The binder covered a surface formed mostly of loops, with strands alongside, toward the C-terminal end of the bacterial UPF0102 protein DCZ38_02115. Exposed leucine and tryptophan side chains lay there among aspartates and lysines. The binder was a 70-residue minibinder that met this surface with two helices. All structures and binding effects described here came from computational prediction and are presumably reasonable estimates, but none was measured.

Target sequence: MLSSKQKIGKEIENLACAYLQQRGLRLIVANYPCKVGEVDLIMSDDQTLVFIEVRYRKNFNYGDGAATVDKNKQRRIIKAATYYLQECNLYDKVLCRFDIVAVSGVSKYELDWIKDAFWVKW

Starting binder sequence: QETKEEELARLEAELDALSAMRDRVQRLIYKVRRSPDGDEAEEERLDEEFDRLQEERAKIEREEFRVKKQ

Structure prediction before any mutation:
């Protein structure tokens, strides 16, 4: 049985996935785990591979519109993305980007899709 | 004259254009890296162009942030 926090996390992730699918992205895998990191959603946008971090905030400071993931979290996401690319033999072959879906609210969620929220030089 | 909404739309269009340019540069970098003849000077030039485009994107992102705070 999932805790209340785990249920909210799963609900928000599912909402973000559906939101992005409605906007043309195709789901490849959710909750991609590896020893060195994790990626909440891996999706495709046409020929571009998109690694997505889903973030929840009860309220959203408008001044933080480009909701940045702290550097440690970015590093973990990048490591997981690199591992995925190598496992799939896609390293140096496919365009990639890193997006954030910021979800805010309590009973009615609002989503903010931040494309290219951070980047790595491959 | 320009509304906040219109200004944000223009900034987003600039970001999309810069991202498209950066993506074309990245494809060229992949092509150079896979070439048997490996041209280090061309790869370095493309890396510099990538950096320039990302710096330009960062400037537009800061302006977008500023507008959103208005």
């Amino acid at each position: 049985m999932l805790s209340s926090k785990q249920k909210i996390g799963k609900e928000i992730e599912n909402l973000a996935c559906a939101y992005l699918q409605q906007r043309g992205l195709r789901l490849i895998v959710a909750n991609y785990p590896c020893k060195v990191g994790e990626v909440d959603l891996i999706m495709s946008d046409d020929q571009t591979l998109v690694f997505i971090e889903v973030r929840y905030r009860k309220n959203f400071n408008y001044g933080d519109g480009a909701a940045t993931v702290d550097k440690n979290k970015q590093r973990r996401i990048i490591k997981a993305a690199t591992y995925y690319l190598q496992e799939c033999n896609l390293y140096d072959k496919v365009l990639c980007r890193f997006d954030i879906v910021a979800v805010s609210g309590v009973s009615k969620y609002e989503l903010d899709w931040i494309k290219d929220a951070f980047w790595v030089k491959w | 004259q320009e509304t906040k909404e219109e200004e944000l739309a223009r900034l987003e269009a600039e970001l999309d254009a810069l991202s498209a340019m950066r993506d074309r540069v990245q494809r060229l970098i992949y092509k150079v890296r896979r070439s048997p003849d490996g041209d280090e000077a061309e790869e370095e030039r493309l890396d510099e162009e990538f950096d320039r485009l990302q710096e330009e994107r960062a400037k537009i992102e800061r302006e977008e942030f500023r507008v959103k705070k208005q």

The first round introduced p.Tyr30Phe into the starting design, and predicted binding stayed about the same. Tyr30, in the binder's first helix, had rested against the target loop from Asp92 to Leu95 and hydrogen-bonded to the Val94 backbone. Phenylalanine, which lacks the hydroxyl, lost the bond but kept the packing, suggesting that the ring mattered more. The starting design remained the current lead.

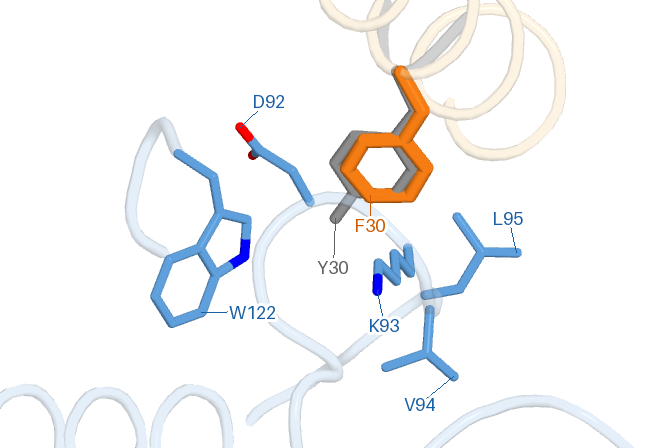
The p.Tyr30Phe change beside target Asp92 to Leu95, with the old side chain gray, the new one orange and target residues blue. Each close-up shows one of several predicted models, with close polar atoms joined by dashes; some don't hold up in repeat predictions, and the text doesn't count them.

With p.Glu61Gln/p.Phe65Ser, both in the second helix, the binder was predicted to bind better. Glu61 had only grazed target Asp116, whereas neutral Gln61 hydrogen-bonded to the backbone of Lys115 and Asp116. Ser65 replaced phenylalanine's packing on target Gly63 and Asp64 with a bond to the Gly63 backbone. Binder Ser19 and Arg57 also gained hydrogen bonds around Asp116. Removing a negative charge near that aspartate may have helped, though the changes were not separated. Both entered the current lead.

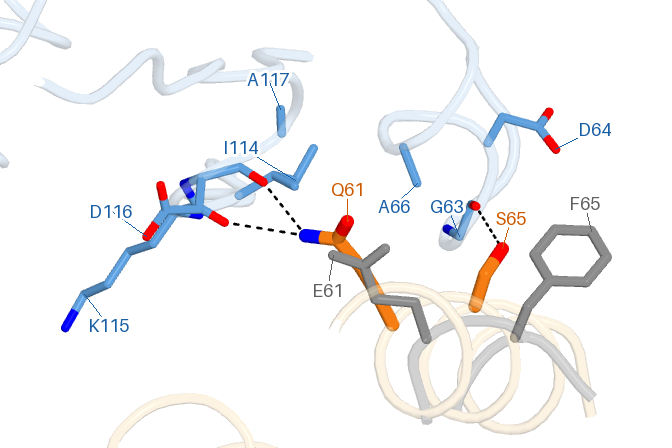
The p.Glu61Gln/p.Phe65Ser changes near target Gly63, Asp64 and Ile114 to Ala117.

The pair p.Lys4Tyr/p.Asp47Ala gave a design predicted to bind worse. Position 4, in the first helix, had no stable target contact either way. In the second helix, Asp47 had lain against target Lys121, while alanine touched Trp122 instead. Binder Gln26 and Arg33 also met Trp122, but the new bonds from Ser19 and Arg57 vanished. That rearrangement may have been costly, and the pair was dropped.

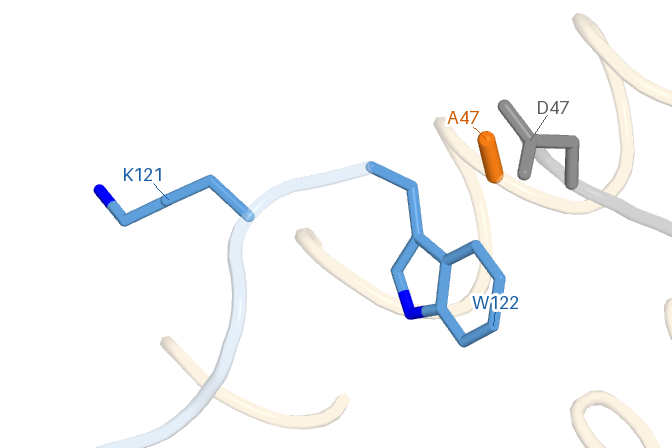
The p.Asp47Ala change with target Lys121 and Trp122.

Next came p.Gln54Lys/p.Glu64Arg in the second helix, and the binder was predicted to bind better. Lys54 lay against target Trp119, as glutamine had, and neither residue at 64 held a lasting contact. Binder Arg22 and Leu53 now also packed against Trp119, while Arg57 shifted its backbone bonding from target Lys115 to Ala117 and Gln61 released Lys115. Fuller coverage of the tryptophan could explain the gain, although neither change could be credited alone. Both were carried forward.

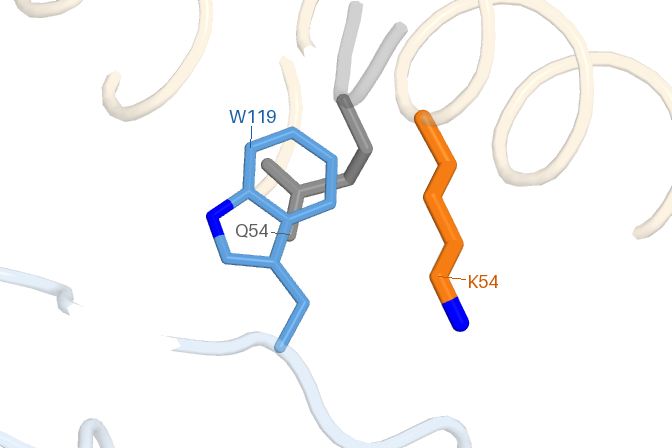
The p.Gln54Lys change beside target Trp119.

Predicted binding hardly moved with p.Arg27Lys/p.Arg64Lys. At 27, in the first helix, lysine rested on target Leu95 just as arginine had, plausibly because both offer a long hydrocarbon stem. Position 64 still had no regular partner. The current lead kept its arginines.

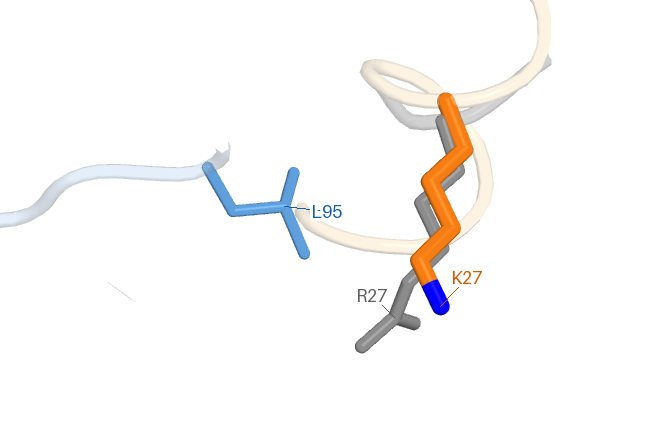
The p.Arg27Lys change beside target Leu95.

Shortening a side chain through p.Gln61Asn made no real difference to predicted binding. In this lead, Gln61 merely brushed target Ala117, so little was apparently lost when asparagine made no stable contact. Glutamine stayed.

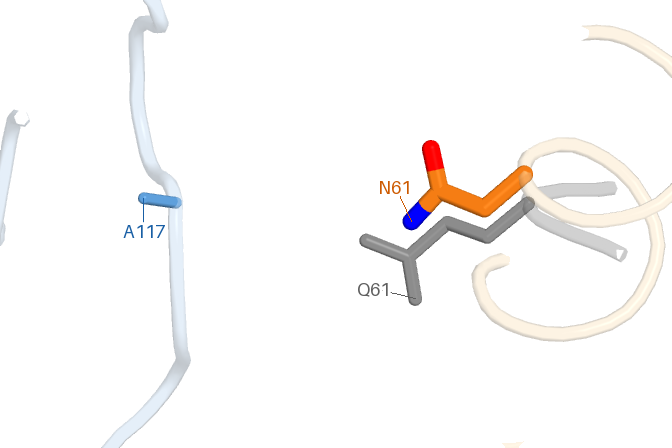
The p.Gln61Asn change near target Ala117.

The change p.Asp47Ser also left the design predicted to bind about as well. Aspartate had formed a salt bridge with target Lys121. Serine hydrogen-bonded to that lysine through both side chain and backbone, and binder Leu18 gained contact with Trp119. A negative charge at 47 therefore seemed dispensable, but the current lead was unchanged.

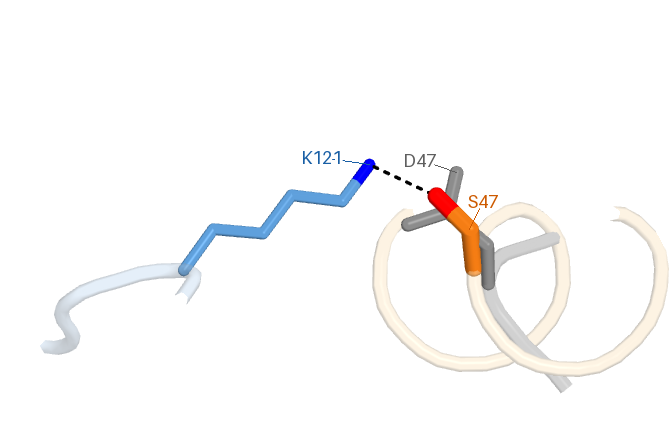
The p.Asp47Ser change beside target Lys121.

After p.Arg57His, in the second helix, the design was predicted to bind better. Arginine had touched target Trp119 and bonded to the backbone of Asp116 and Ala117. Histidine packed against Asp116 and Trp119 and hydrogen-bonded to the tryptophan. Farther along the helix, Gln61 regained the Lys115 backbone, Arg64 formed a salt bridge with target Asp112, and Lys68 settled against the same aspartate. The compact, polar ring may have let the helix sit more snugly. This design became the current lead.

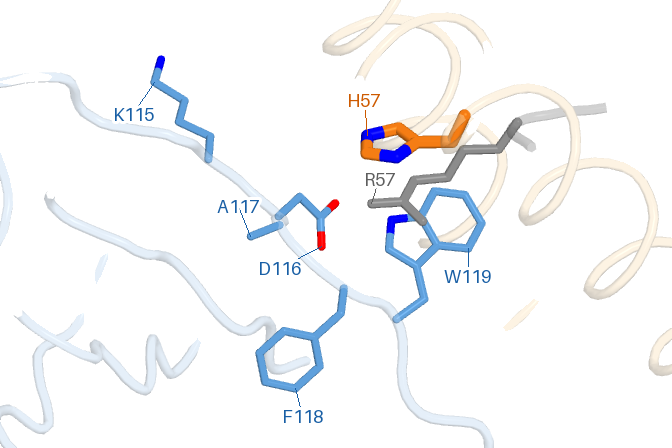
The p.Arg57His change with target Lys115 to Trp119.

A design carrying p.Phe50Leu/p.Gln61Ser was predicted to bind worse. Phe50, in the second helix, had covered target Trp119 and Lys121, but leucine scarcely reached the tryptophan. Ser61 lost glutamine's bond to the Lys115 backbone. Both smaller side chains gave up contacts, so either could have been responsible, and neither was kept.

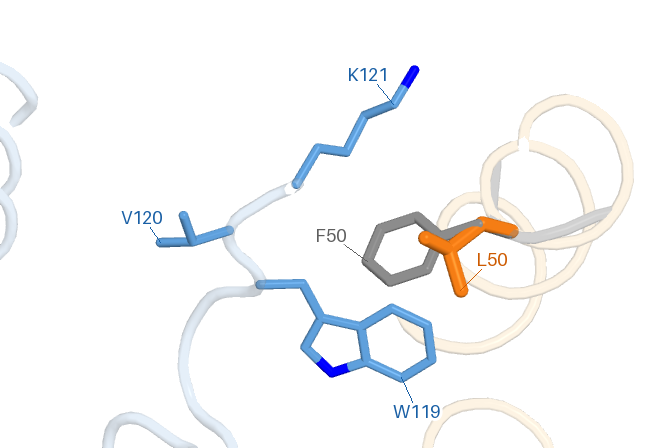
The p.Phe50Leu change near target Trp119, Val120 and Lys121.

With p.Lys54Arg, expected binding was essentially unchanged. Arginine preserved lysine's packing on target Trp119 but brought its positive charge close to target Lys121. Any repulsion was apparently tolerable, and the current lead retained lysine.

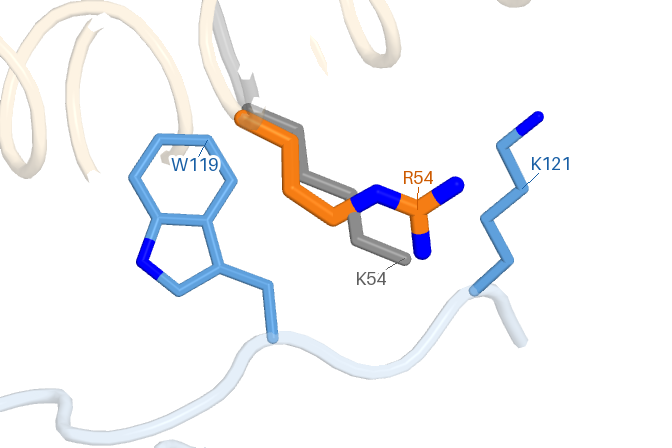
The p.Lys54Arg change with target Trp119 and Lys121.

The combination p.Arg27Glu/p.Asp51Glu was predicted to bind much like the current lead. Despite the reversed charge, Glu27 still leaned on target Leu95, supporting the idea that this position supplied mainly its stem. Glu51, in the second helix, preserved aspartate's salt bridge to target Lys121. Binder Tyr30 lost contact with Lys93 at no evident cost. The pair was not adopted.

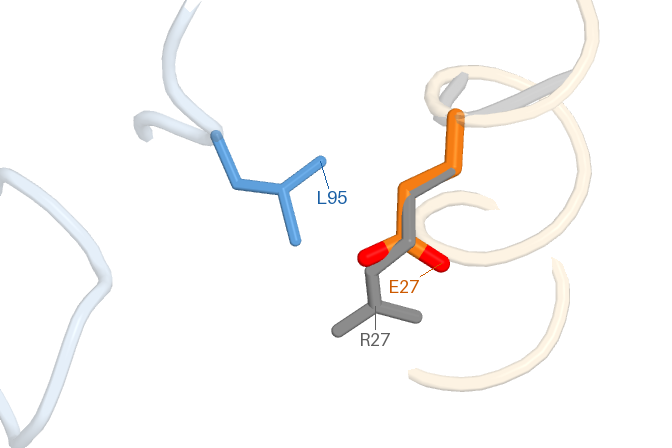
The p.Arg27Glu change beside target Leu95.

With p.His57Glu/p.Gln61Leu, the binder was predicted to bind far worse. Glu57 lost histidine's packing and its hydrogen bond to target Trp119, and placed a negative charge beside Asp116. Leucine's side chain could not replace glutamine's bond to Lys115. The damage spread, as binder Ser19 lost its bond to Asp116, Arg22 left Trp119, and Asp47 lost its salt bridge to Lys121. Charge repulsion was a plausible cause, though its share was not isolated. Both changes were discarded.

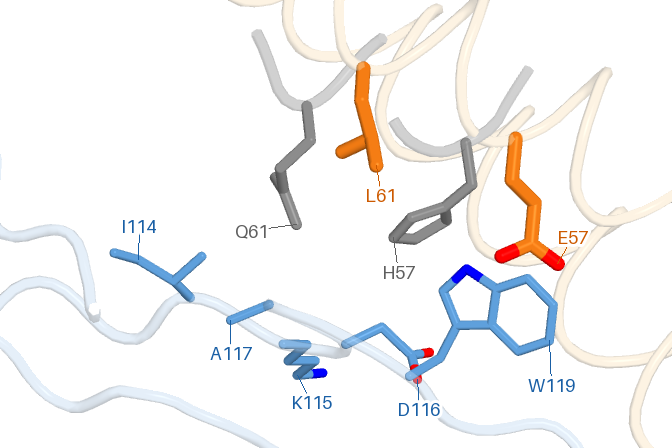
The p.His57Glu/p.Gln61Leu changes with target Lys115, Asp116 and Trp119.

On its own, p.Tyr30Asp yielded a binder predicted to bind worse. Tyrosine's packing on target Asp92 to Val94 and its backbone bond gave way to a carboxylate near Asp92. Binder Arg33 also lost its salt bridge to Asp92, and Asp47 stopped packing on Lys121. Because phenylalanine had been tolerated earlier, the missing ring and the like charge were likelier causes than the missing bond. Tyrosine stayed.

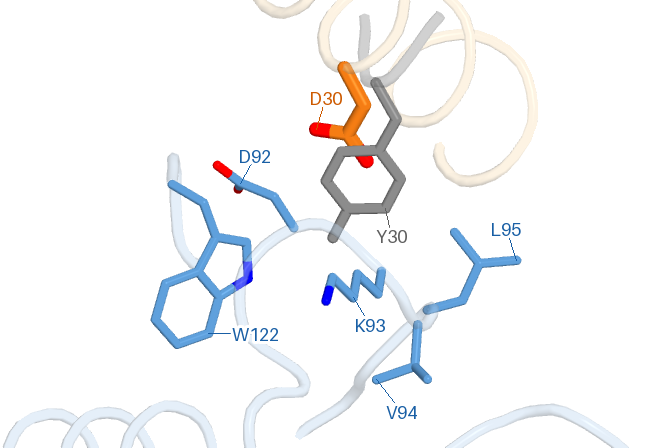
The p.Tyr30Asp change beside target Asp92 to Leu95.

Removing a charge with p.Arg64Gln left predicted binding about level. The salt bridge to target Asp112 disappeared, and binder Lys68 moved from Asp112 to target Tyr62. Gln61 switched its backbone partner from Lys115 to Ala117. This end of the helix seemed able to settle in several comparable ways, and the current lead stood.

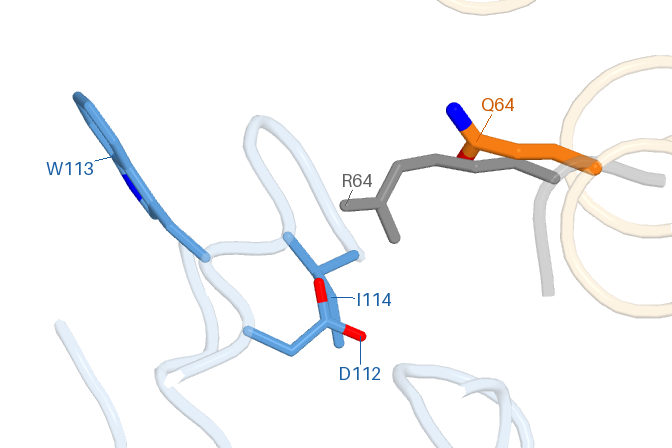
The p.Arg64Gln change near target Asp112, Trp113 and Ile114.

For p.Arg22Lys/p.Asp47Leu, the prediction was again of similar binding. Lys22, in the first helix, reproduced arginine's salt bridge to target Asp116 and its packing on Trp119. Leu47 touched target Lys121 without a salt bridge, another sign that this charge was optional. Neither change was retained.

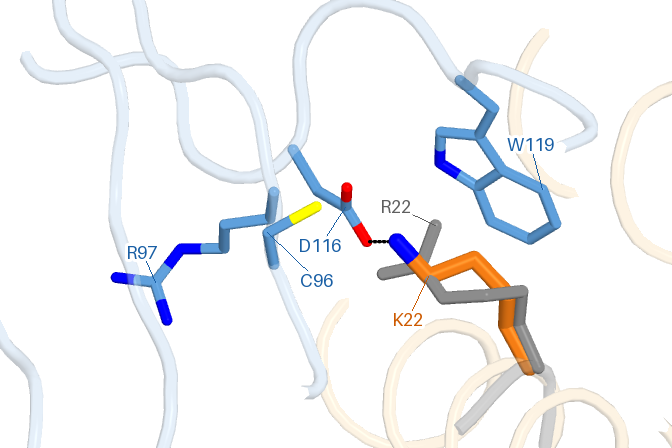
The p.Arg22Lys change with target Asp116 and Trp119.

The round testing p.Asp23Leu/p.Leu53Lys produced a design predicted to bind worse. Leu23, in the first helix, still touched target Leu95, and Lys53, in the second, still touched Trp119. Binder Tyr30 lost packing on Val94, while Ser19 and Arg22 gained packing on Asp116 and Arg22 bonded to the target Cys96 backbone. These contacts did not clearly explain the decline, and the pair was set aside.

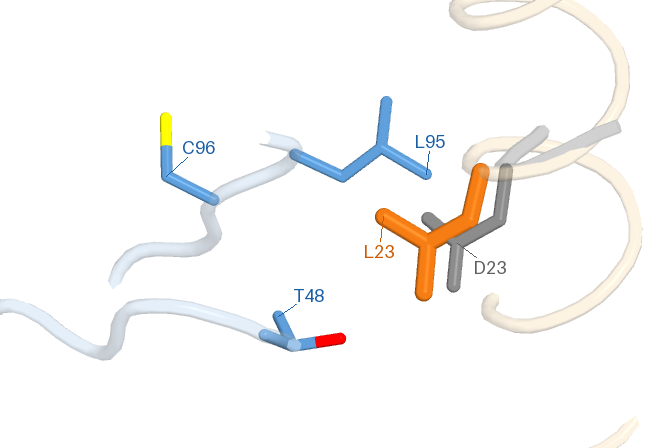
The p.Asp23Leu change near target Leu95 and Cys96.

Predicted binding held roughly steady with p.Leu53Met/p.Ser65Asp. Methionine kept leucine's hydrophobic contact with target Trp119, and Asp65, like serine in this lead, only skimmed the target loop around Ala66. Binder Leu18 and Phe50 gained packing on Trp119 and Val120 respectively, Gln61 shifted its bond to Asp116, and Arg64 and Lys68 left Asp112. Gains and losses may have balanced, and the current lead remained.

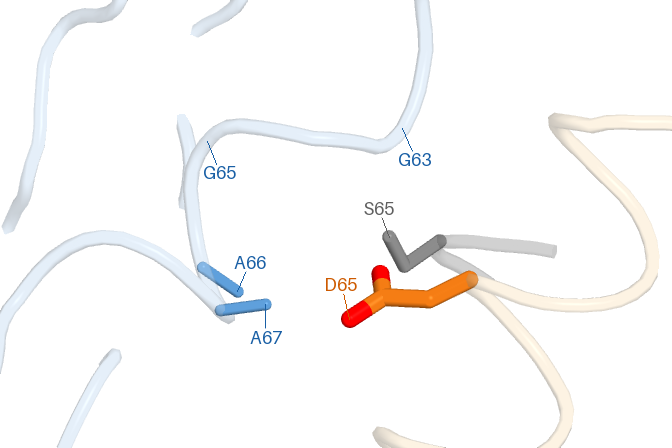
The p.Ser65Asp change near target Gly63, Gly65, Ala66 and Ala67.

Finally, p.Leu18Ile/p.Lys69Leu brought no appreciable shift in predicted binding. Ile18, in the first helix, packed on target Trp119, which leucine had only grazed. Leu69, at the end of the second helix, reached target Phe60, whereas lysine had brushed Asp64 and Gly65. Binder His57, however, lost its hydrogen bond to Trp119, perhaps offsetting the added packing. These changes were not kept.

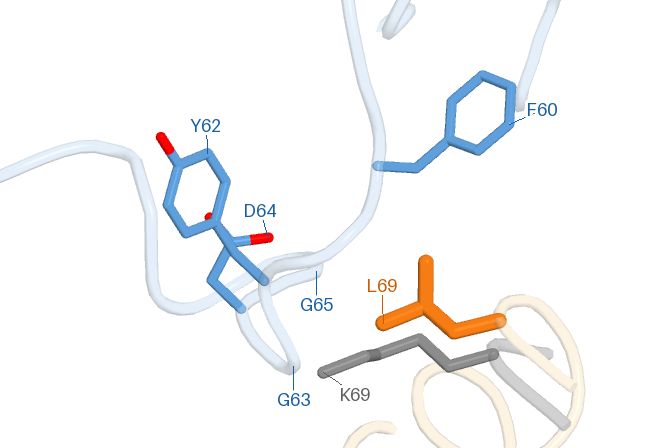
The p.Lys69Leu change near target Phe60 and Tyr62 to Gly65.

The best design overall thus carried p.Gln54Lys/p.Arg57His/p.Glu61Gln/p.Glu64Arg/p.Phe65Ser, all in the second helix. It was predicted to bind far better than the starting design, and its interface was modelled with confidence.

Final binder sequence: QETKEEELARLEAELDALSAMRDRVQRLIYKVRRSPDGDEAEEERLDEEFDRLKEEHAKIQRERSRVKKQ

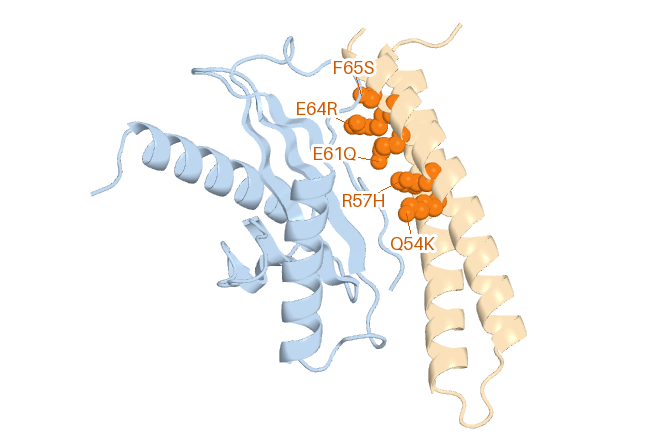
The whole final complex, with the target pale blue, the binder pale orange and side chains differing from the start as orange spheres.

Taken together, the predictions favored a binder that surrounded target Trp119 and complemented nearby Asp116. The best design used an aromatic ring at binder position 50, a hydrophobic side chain at 53, a long basic one at 54 and histidine at 57, which had the support of a single-change comparison. Arginine or lysine at 22 spanned both target residues, while Ser19 bonded to Asp116 and Gln61 to the adjacent backbone.

At the target loop from Asp92 to Leu95, the predictions favored an aromatic residue at binder position 30, with Arg33 paired to Asp92 and positions 23, 26 and 27 resting on Leu95. Either acid served at 51, opposite target Lys121. Positions 27, 47, 64 and 65 were fairly permissive, and the salt bridge from 64 to Asp112 appeared optional.

The predictions argued against aspartate at 30 and, less directly, glutamate at 57, each of which faced a target aspartate. Shrinking Phe50 together with Gln61, pairing leucine at 23 with lysine at 53, and pairing tyrosine at 4 with alanine at 47 were also disfavored, although the responsible change in each pair remained unknown.